A nanobody against a Nitrosopumilus output domain-containing protein

The most distinctive residue of this site was a phenylalanine in a loop of the target, surrounded in the starting model by side chains from the nanobody's framework and all three of its binding loops (CDRs). The rest of the site was mostly helical. The target was a Nitrosopumilus output domain-containing protein from Nitrososphaera, possibly a single domain of it.

Target sequence: MKEIMNAVTDTFSIFGPNTSKVLMFHLENQFGLKPEDIPDKPEHFHAILQQLFGNYASSLELAICKQVRSSNPSHNSEFVRFLEHHALQEVKAA

Starting nanobody sequence: QVQLVESGGRLVQTGGSLRLSCAASGDILGIIIMGWFRQAPGKEREFVAAITLASGPPYYADSVAGRFTISRDNAKNTVALQMNSLKPEDTAIYYCAAVRLDGDYELYKYWGQGTQVTVSS

Predicted starting complex, target first:
């Protein structure tokens, strides 16, 4: 599960260190998703990203999953399986 | 590749207002966020404001919240920074930044060349 949180944090930090902290604060305070719960609540995380990034949410989720697998190619959590399955269907339909 | 071009930096007096603009060109499909950073002489580059290119709310550094407003023009792939109640501490080179998500789901960050803002006493 540390691999998932590292990938999410690194992805959100690409714009700057304050960007990750701001987004994590909003996940918890505006949407009720604690950062430590992200690995266990992929549906809720997906819904929030849709609201924040719209049409790019699924592609961003695939970028996160790619980073998780880059850190551990054998990674096979429910988080990654859910996000990849759902995000690939949305990208293909678009 | 993405090219970012800032404009609007100039000398203004304390309490004044200024509007910066940034236009993105080139391979602009897949830009997910744009924003502004600034760097004063002898200091590290710091985050100022950002906006997603979807319907999410803009983000601001605490030092500019309530004084600066970031906005986007969807038709022109342009973001603007309206700066009100300017202080000498706002003196810096202001850089536009963008993050692009490519077709292989890789994230890339791009910077403009910067535009100088000087706020006199």
């Amino acid at each position: 599960m540390k691999e998932i949180m590292n990938a999410v944090t690194d992805t959100f930090s690409i714009f700057g260190p304050n960007t990750s902290k701001v987004l994590m604060f909003h996940l918890e305070n505006q949407f009720g998703l604690k950062p430590e719960d992200i690995p266990d609540k992929p549906e809720h995380f997906h819904a929030i990203l849709q609201q924040l990034f719209g049409n790019y949410a699924s592609s961003l989720e695939l970028a996160i999953c790619k980073q998780v697998r880059s850190s551990n190619p054998s990674h096979n959590s429910e988080f990654v399986r859910f996000l990849e399955h759902h995000a690939l269907q949305e990208v293909k339909a678009a | 590749q993405v090219q970012l071009v800032e404009s609007g930096g100039r000398l203004v007096q304390t309490g004044g207002s200024l509007r910066l603009s940034c236009a993105a060109s080139g391979d602009i499909l897949g830009i997910i966020i744009m924003g502004w950073f600034r760097q004063a002489p002898g200091k590290e580059r710091e985050f100022v404001a950002a906006i997603t290119l979807a319907s999410g709310p803009p983000y601001y550094a605490d030092s500019v919240a309530g004084r600066f407003t970031i906005s986007r023009d969807n038709a022109k792939n342009t973001v603007a920074l309206q700066m009100n109640s300017l202080k000498p501490e706002d003196t810096a080179i202001y850089y536009c930044a963008a993050v692009r998500l490519d077709g292989d789901y890789e994230l890339y960050k791009y910077w403009g060349q910067g535009t100088q803002v000087t706020v006199s006493s």

All structures and binding effects described here were predicted by computation, and none was measured. Residues were numbered sequentially along each chain, without an antibody scheme, which made the target's phenylalanine F15. Each nanobody mutant was compared with the template, meaning the best design up to that point.

The first mutant was I31->Q + Y108->L. In CDR1, I31 had only grazed target Y56, and in CDR3, Y108 had only grazed target I14. Introducing the pair brought a steep decline in predicted binding. The mutant could not be placed reliably on the target. Such light contacts did not explain the loss, though either residue may have supported the shape of its loop.

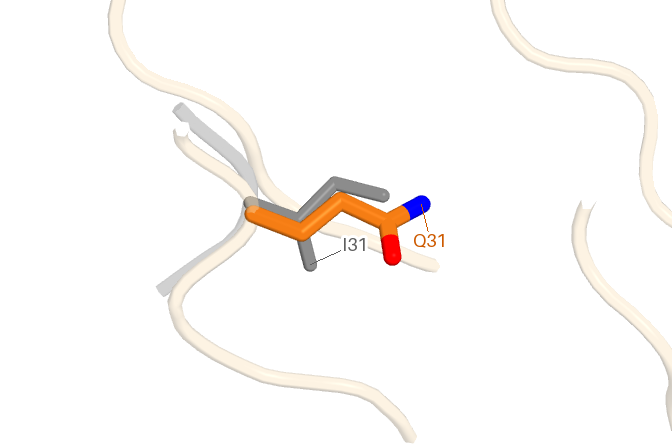
The I31->Q substitution, with the old side chain gray and the new one orange; target residues, blue in close-ups, were too distant to be drawn. Each close-up shows one of several predicted models, with close polar atoms joined by dashes; the text counts only contacts that most of the models share.

L107->F changed a CDR3 leucine that lay against target T11, I14 and L60. What it produced was weaker predicted binding. No dependable bound structure emerged, but a rigid ring plausibly fitted this patch less well than the smaller leucine.

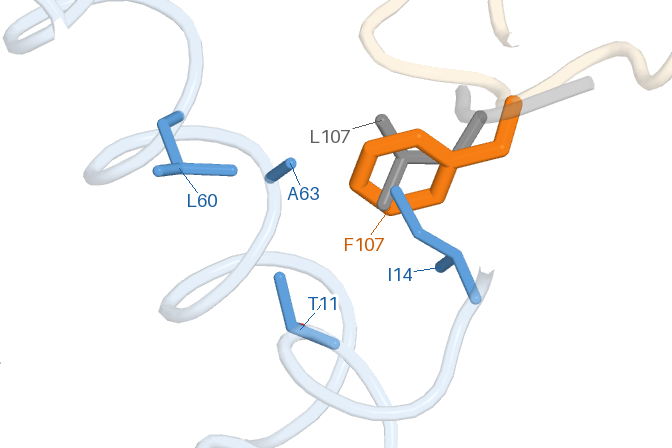
L107->F with target T11, I14, L60 and A63.

A50->V + L101->K altered a CDR2 alanine touching target F15 and a CDR3 leucine resting on target S59 and L60. Against the target, this mutant was predicted to perform far worse than the template. Its placement was uncertain. Valine may have crowded the target's ring, or lysine may have brought a charge onto a nonpolar surface, and the two effects could not be separated.

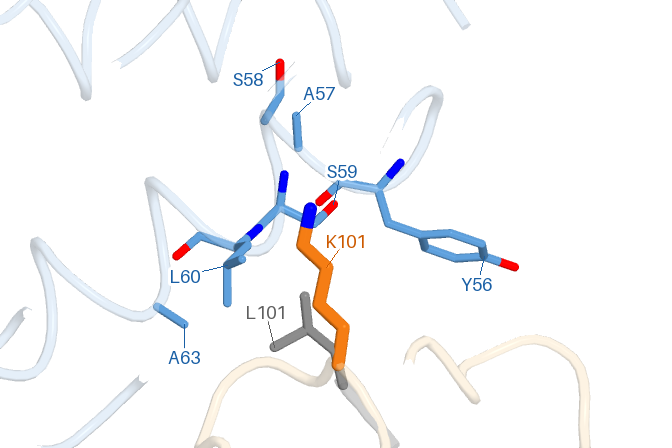
L101->K, laid onto the earlier design's pose, with target residues including Y56, S59, L60 and A63.

L101->Y changed only the leucine over target S59 and L60. Its computed effect on binding: probable severe impairment. The model settled on no clear complex, possibly because an aromatic ring was too bulky to lie against the target helix here.

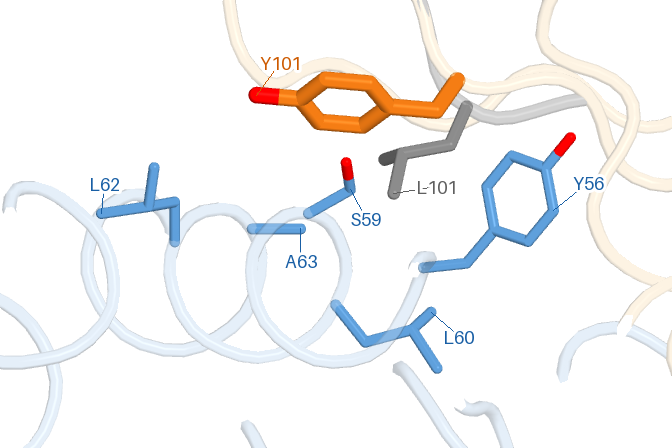
L101->Y with target Y56, S59, L60, L62 and A63.

L101->I replaced the same leucine, again over target S59 and L60, with its isomer. The prediction: essentially no change in binding, so the starting design remained the template. Isoleucine still met target S59 but no longer L60, suggesting that an aliphatic residue of this size could do without the latter contact.

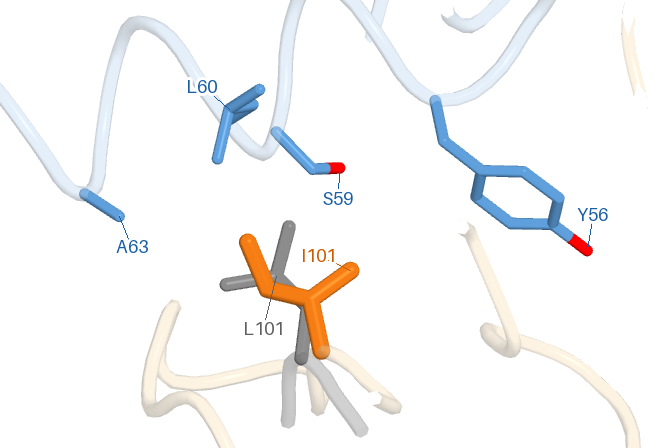
L101->I with target Y56, S59, L60 and A63.

M34->W changed a CDR1 methionine that just brushed target F15. Introducing tryptophan gave a decline in predicted binding, with no reliable picture of the complex. This position usually faces a nanobody's core, so the large ring may have disturbed the fold beneath the interface.

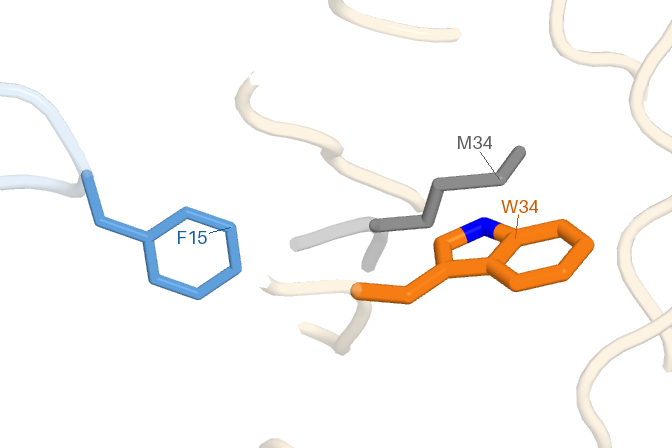
M34->W with target F15.

T52->I changed a CDR2 threonine that hydrogen-bonded to the backbone of target L52 and leaned on target F53. What it produced was tighter predicted binding, and this mutant became the template. Isoleucine lay against both target residues, while binder S55 gained contact with target L52 and a hydrogen bond to its backbone. The likely gain was a nonpolar side chain on a nonpolar patch, with the neighbouring serine taking over the polar role.

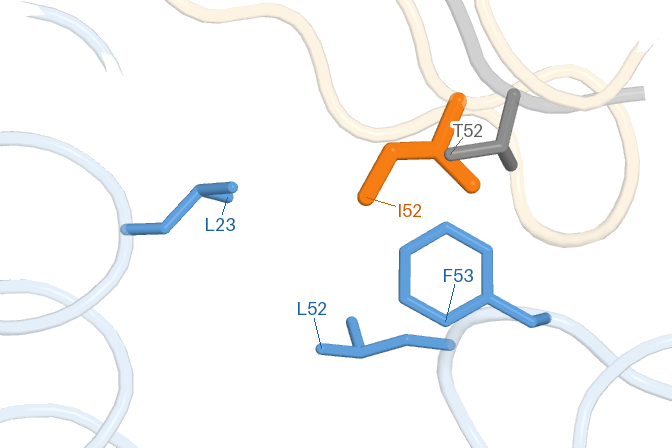
Binder T52->I with target L23, L52 and F53.

G30->P changed a CDR1 glycine whose backbone hydrogen-bonded to target Y56. In the calculations, the mutant performed far worse than the template, and no convincing complex formed. Proline lacks an amide hydrogen and cannot adopt many of glycine's backbone angles, so it probably disrupted the geometry behind that bond.

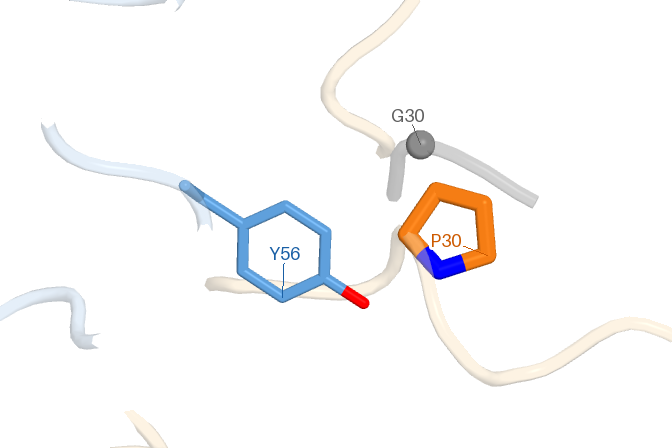
G30->P with target Y56.

A97->T + L107->Y changed two CDR3 residues, the alanine beside target F15 and the leucine against target T11, I14 and L60. The modelled effect on binding: probable severe impairment. The bound arrangement was unresolved. Trouble from tyrosine would have matched the earlier phenylalanine result, but threonine might also have crowded target F15.

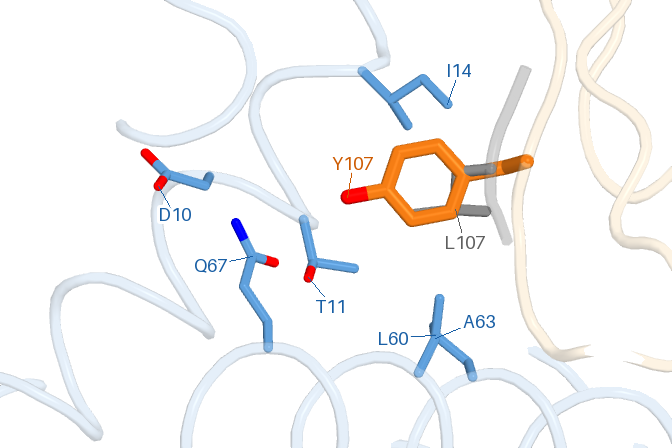
L107->Y with target residues including T11, I14, L60 and A63.

P57->V changed a CDR2 proline that scarcely reached target L52. The prediction: a better binder, which became the template and carried T52->I along. Valine sat against target H26 and L52, although binder Y59 gave up its contact with that histidine. Fuller coverage of target L52 probably helped, as may a less constrained backbone.

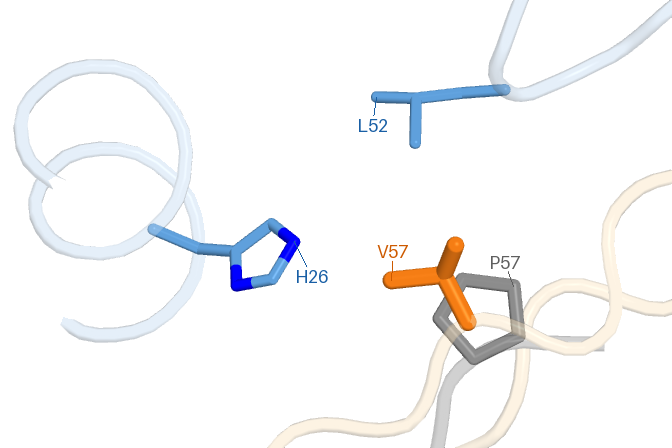
P57->V with target H26 and L52.

S55->V changed the CDR2 serine that touched target L52 and hydrogen-bonded to its backbone through both main chain and side chain. What it produced was weaker predicted binding. Valine touched target Q51 and L52, but those hydrogen bonds disappeared, and binder K109 lost contact with target F15. The target's backbone here apparently needed a polar partner more than extra nonpolar surface.

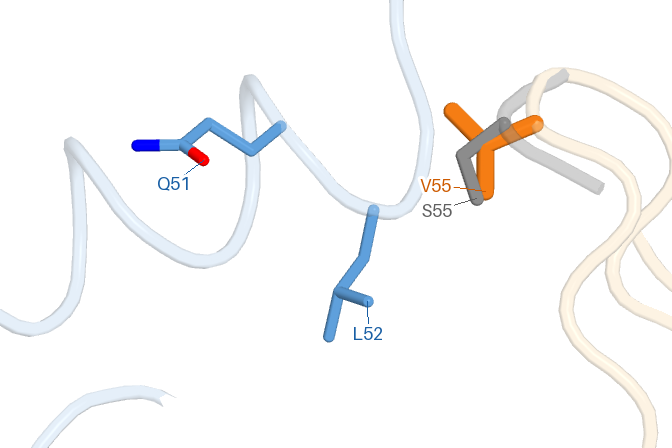
S55->V with target Q51 and L52.

I52->N + A54->S altered the CDR2 isoleucine on target L52 and F53 and the nearby alanine, also on target F53. Against the target, the mutant was predicted to fare far worse than the template. It had no trustworthy docked position. Both substitutions put polar groups by a hydrophobic patch, where shedding water would be costly, and either could have been responsible.

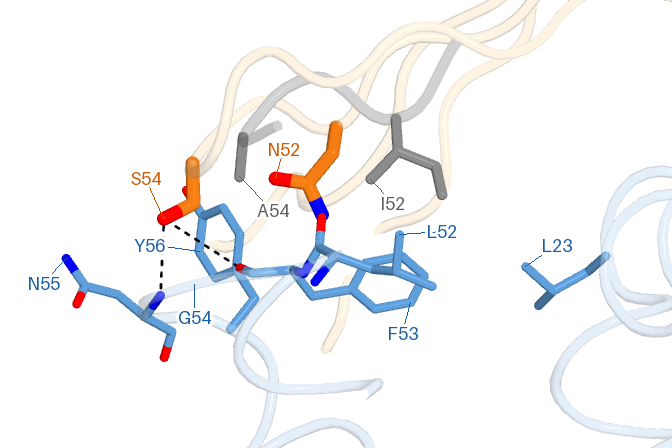
Binder I52->N + A54->S with target residues including L23, L52, F53 and Y56.

S55->F + D104->P changed the CDR2 serine bonded to target L52 and a CDR3 aspartate whose backbone hydrogen-bonded to target K66. The computed effect on binding: probable impairment, and a large one. No well-defined complex resulted. Phenylalanine lacked the serine's hydroxyl, as valine had, and proline may have distorted CDR3, but their shares of the loss were unknown.

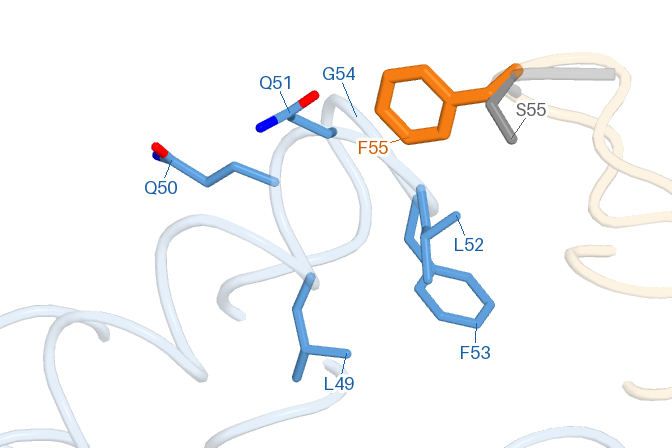
S55->F, laid onto the earlier design's pose, with target residues including Q51, L52, F53 and G54.

I32->T changed a CDR1 isoleucine nestled against target F53 and Y56. The prediction: a worse binder. Threonine touched the same rings, so the contacts alone did not explain the drop. A smaller, more polar side chain presumably gained less from being buried there.

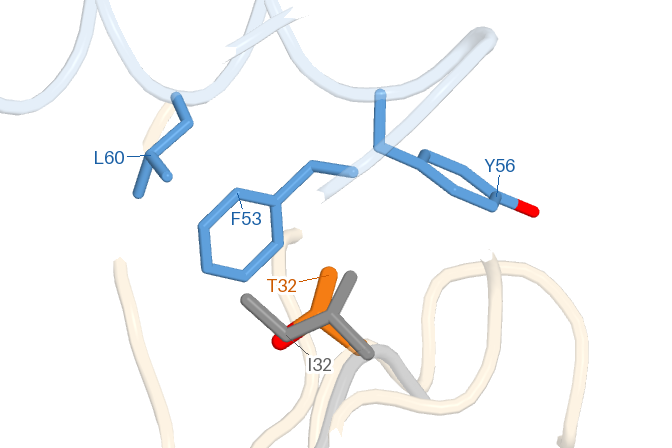
I32->T with target F53, Y56 and L60.

L107->W changed the CDR3 leucine on target T11, I14 and L60. Introducing it led to a decline in predicted binding. Tryptophan kept those contacts and reached target A63, but binder L101 came away from target L60. Together with the other aromatic substitutions here, this suggested that a ring fitted poorly even when it touched more of the target.

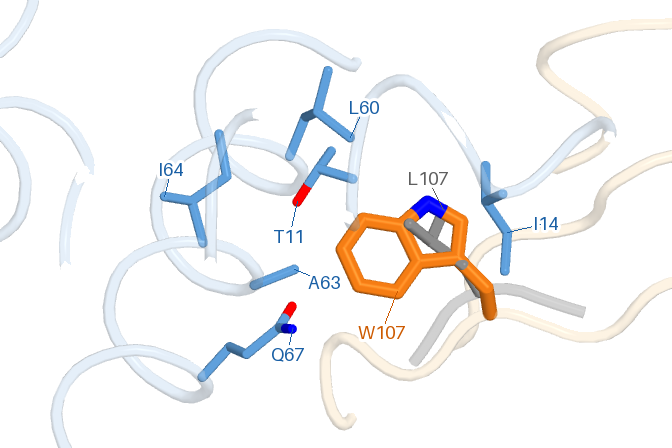
L107->W with target T11, I14, L60, A63, I64 and Q67.

L101->I + K109->L altered the CDR3 leucine on target S59 and L60 and a CDR3 lysine that hydrogen-bonded to the backbone of target I14 and lay against target F15. What the pair produced was tighter predicted binding, and both substitutions entered the template. Binder I101 touched target S59, and binder L109 covered target I14 and F15. The lysine's hydrogen bond was gone, and binder F37, F47 and L107 lost contact with target G16, T19 and L60, respectively. Because L101->I alone had been neutral in an earlier template, the gain probably came from K109->L, which removed a charge beside hydrophobic residues.

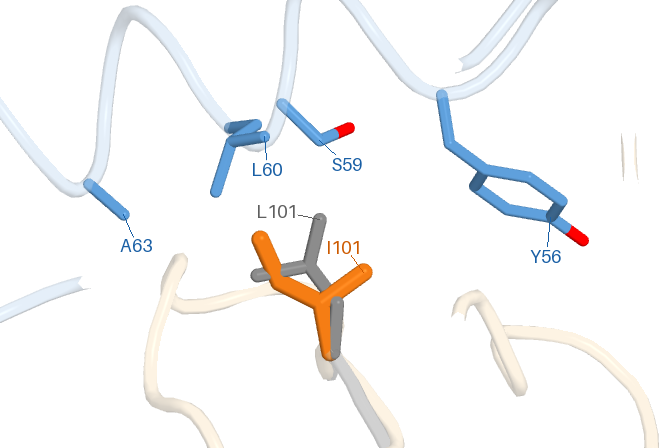
L101->I with target Y56, S59, L60 and A63.

I28->T changed a CDR1 residue with no consistent target contact. The mutant was predicted to perform on par with the template and was not carried forward. Threonine made no lasting contact either, as expected of a position outside the interface.

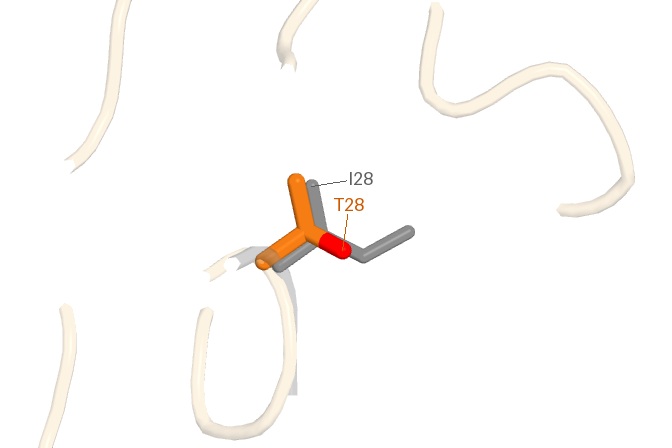
I28->T, with no target residue near enough to be drawn.

I101->H changed the CDR3 isoleucine resting on target S59. Its modelled effect on binding: probable severe impairment. Histidine touched target Y56 and S59 and hydrogen-bonded to the serine, but binder I32 traded target F53 for L60, and binder Y105 lost target A63. Like tyrosine before it, the ring probably suited this spot poorly, and the new bond did not repay the disturbance around it.

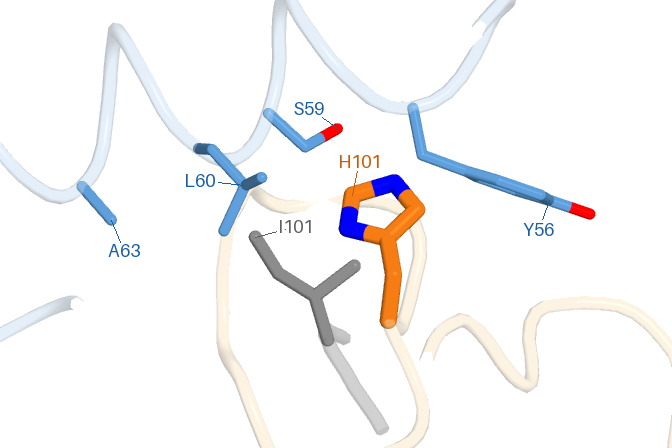
I101->H with target Y56, S59, L60 and A63.

The best design overall carried T52->I + P57->V + L101->I + K109->L. It was predicted to bind far better than the starting nanobody, and its interface was modelled with confidence.

Final nanobody sequence: QVQLVESGGRLVQTGGSLRLSCAASGDILGIIIMGWFRQAPGKEREFVAAIILASGVPYYADSVAGRFTISRDNAKNTVALQMNSLKPEDTAIYYCAAVRIDGDYELYLYWGQGTQVTVSS

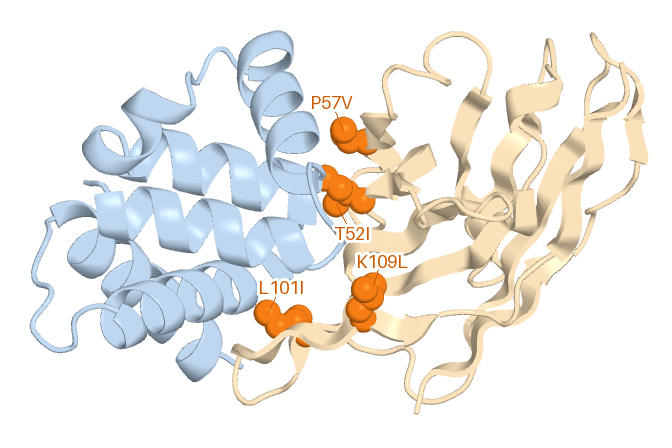
The whole final complex, with the target pale blue, the binder pale orange and the side chains that differ from the start as orange spheres.

The predictions favoured a nonpolar enclosure for target F15, built from binder I33, F37, F47, A50, A97, V99 and L109, with leucine apparently preferable to lysine at 109. They also favoured branched aliphatic side chains at binder 32, 52 and 57, which together with A54 covered target H26, L52, F53 and Y56. Leucine or isoleucine suited binder 101. Leucine outperformed aromatic rings at binder 107, although it was not among the final model's steady contacts. Binder Y59 and Y105 supplied aromatic surface against the helices around target V22 and L62, respectively.

The favoured designs also retained their polar anchors: binder S55 on the backbone of target L52, the backbone of binder G30 on target Y56, and the D104 backbone and E106 salt bridge from the binder to target K66. The predictions argued against rings at binder 101 and 107, tryptophan at 34, proline at 30, loss of the serine at 55, and polar side chains facing target F53. Overall, they rewarded moderately sized hydrophobic side chains where the target offered nonpolar surface, provided the backbone of target L52 kept a hydrogen-bond partner.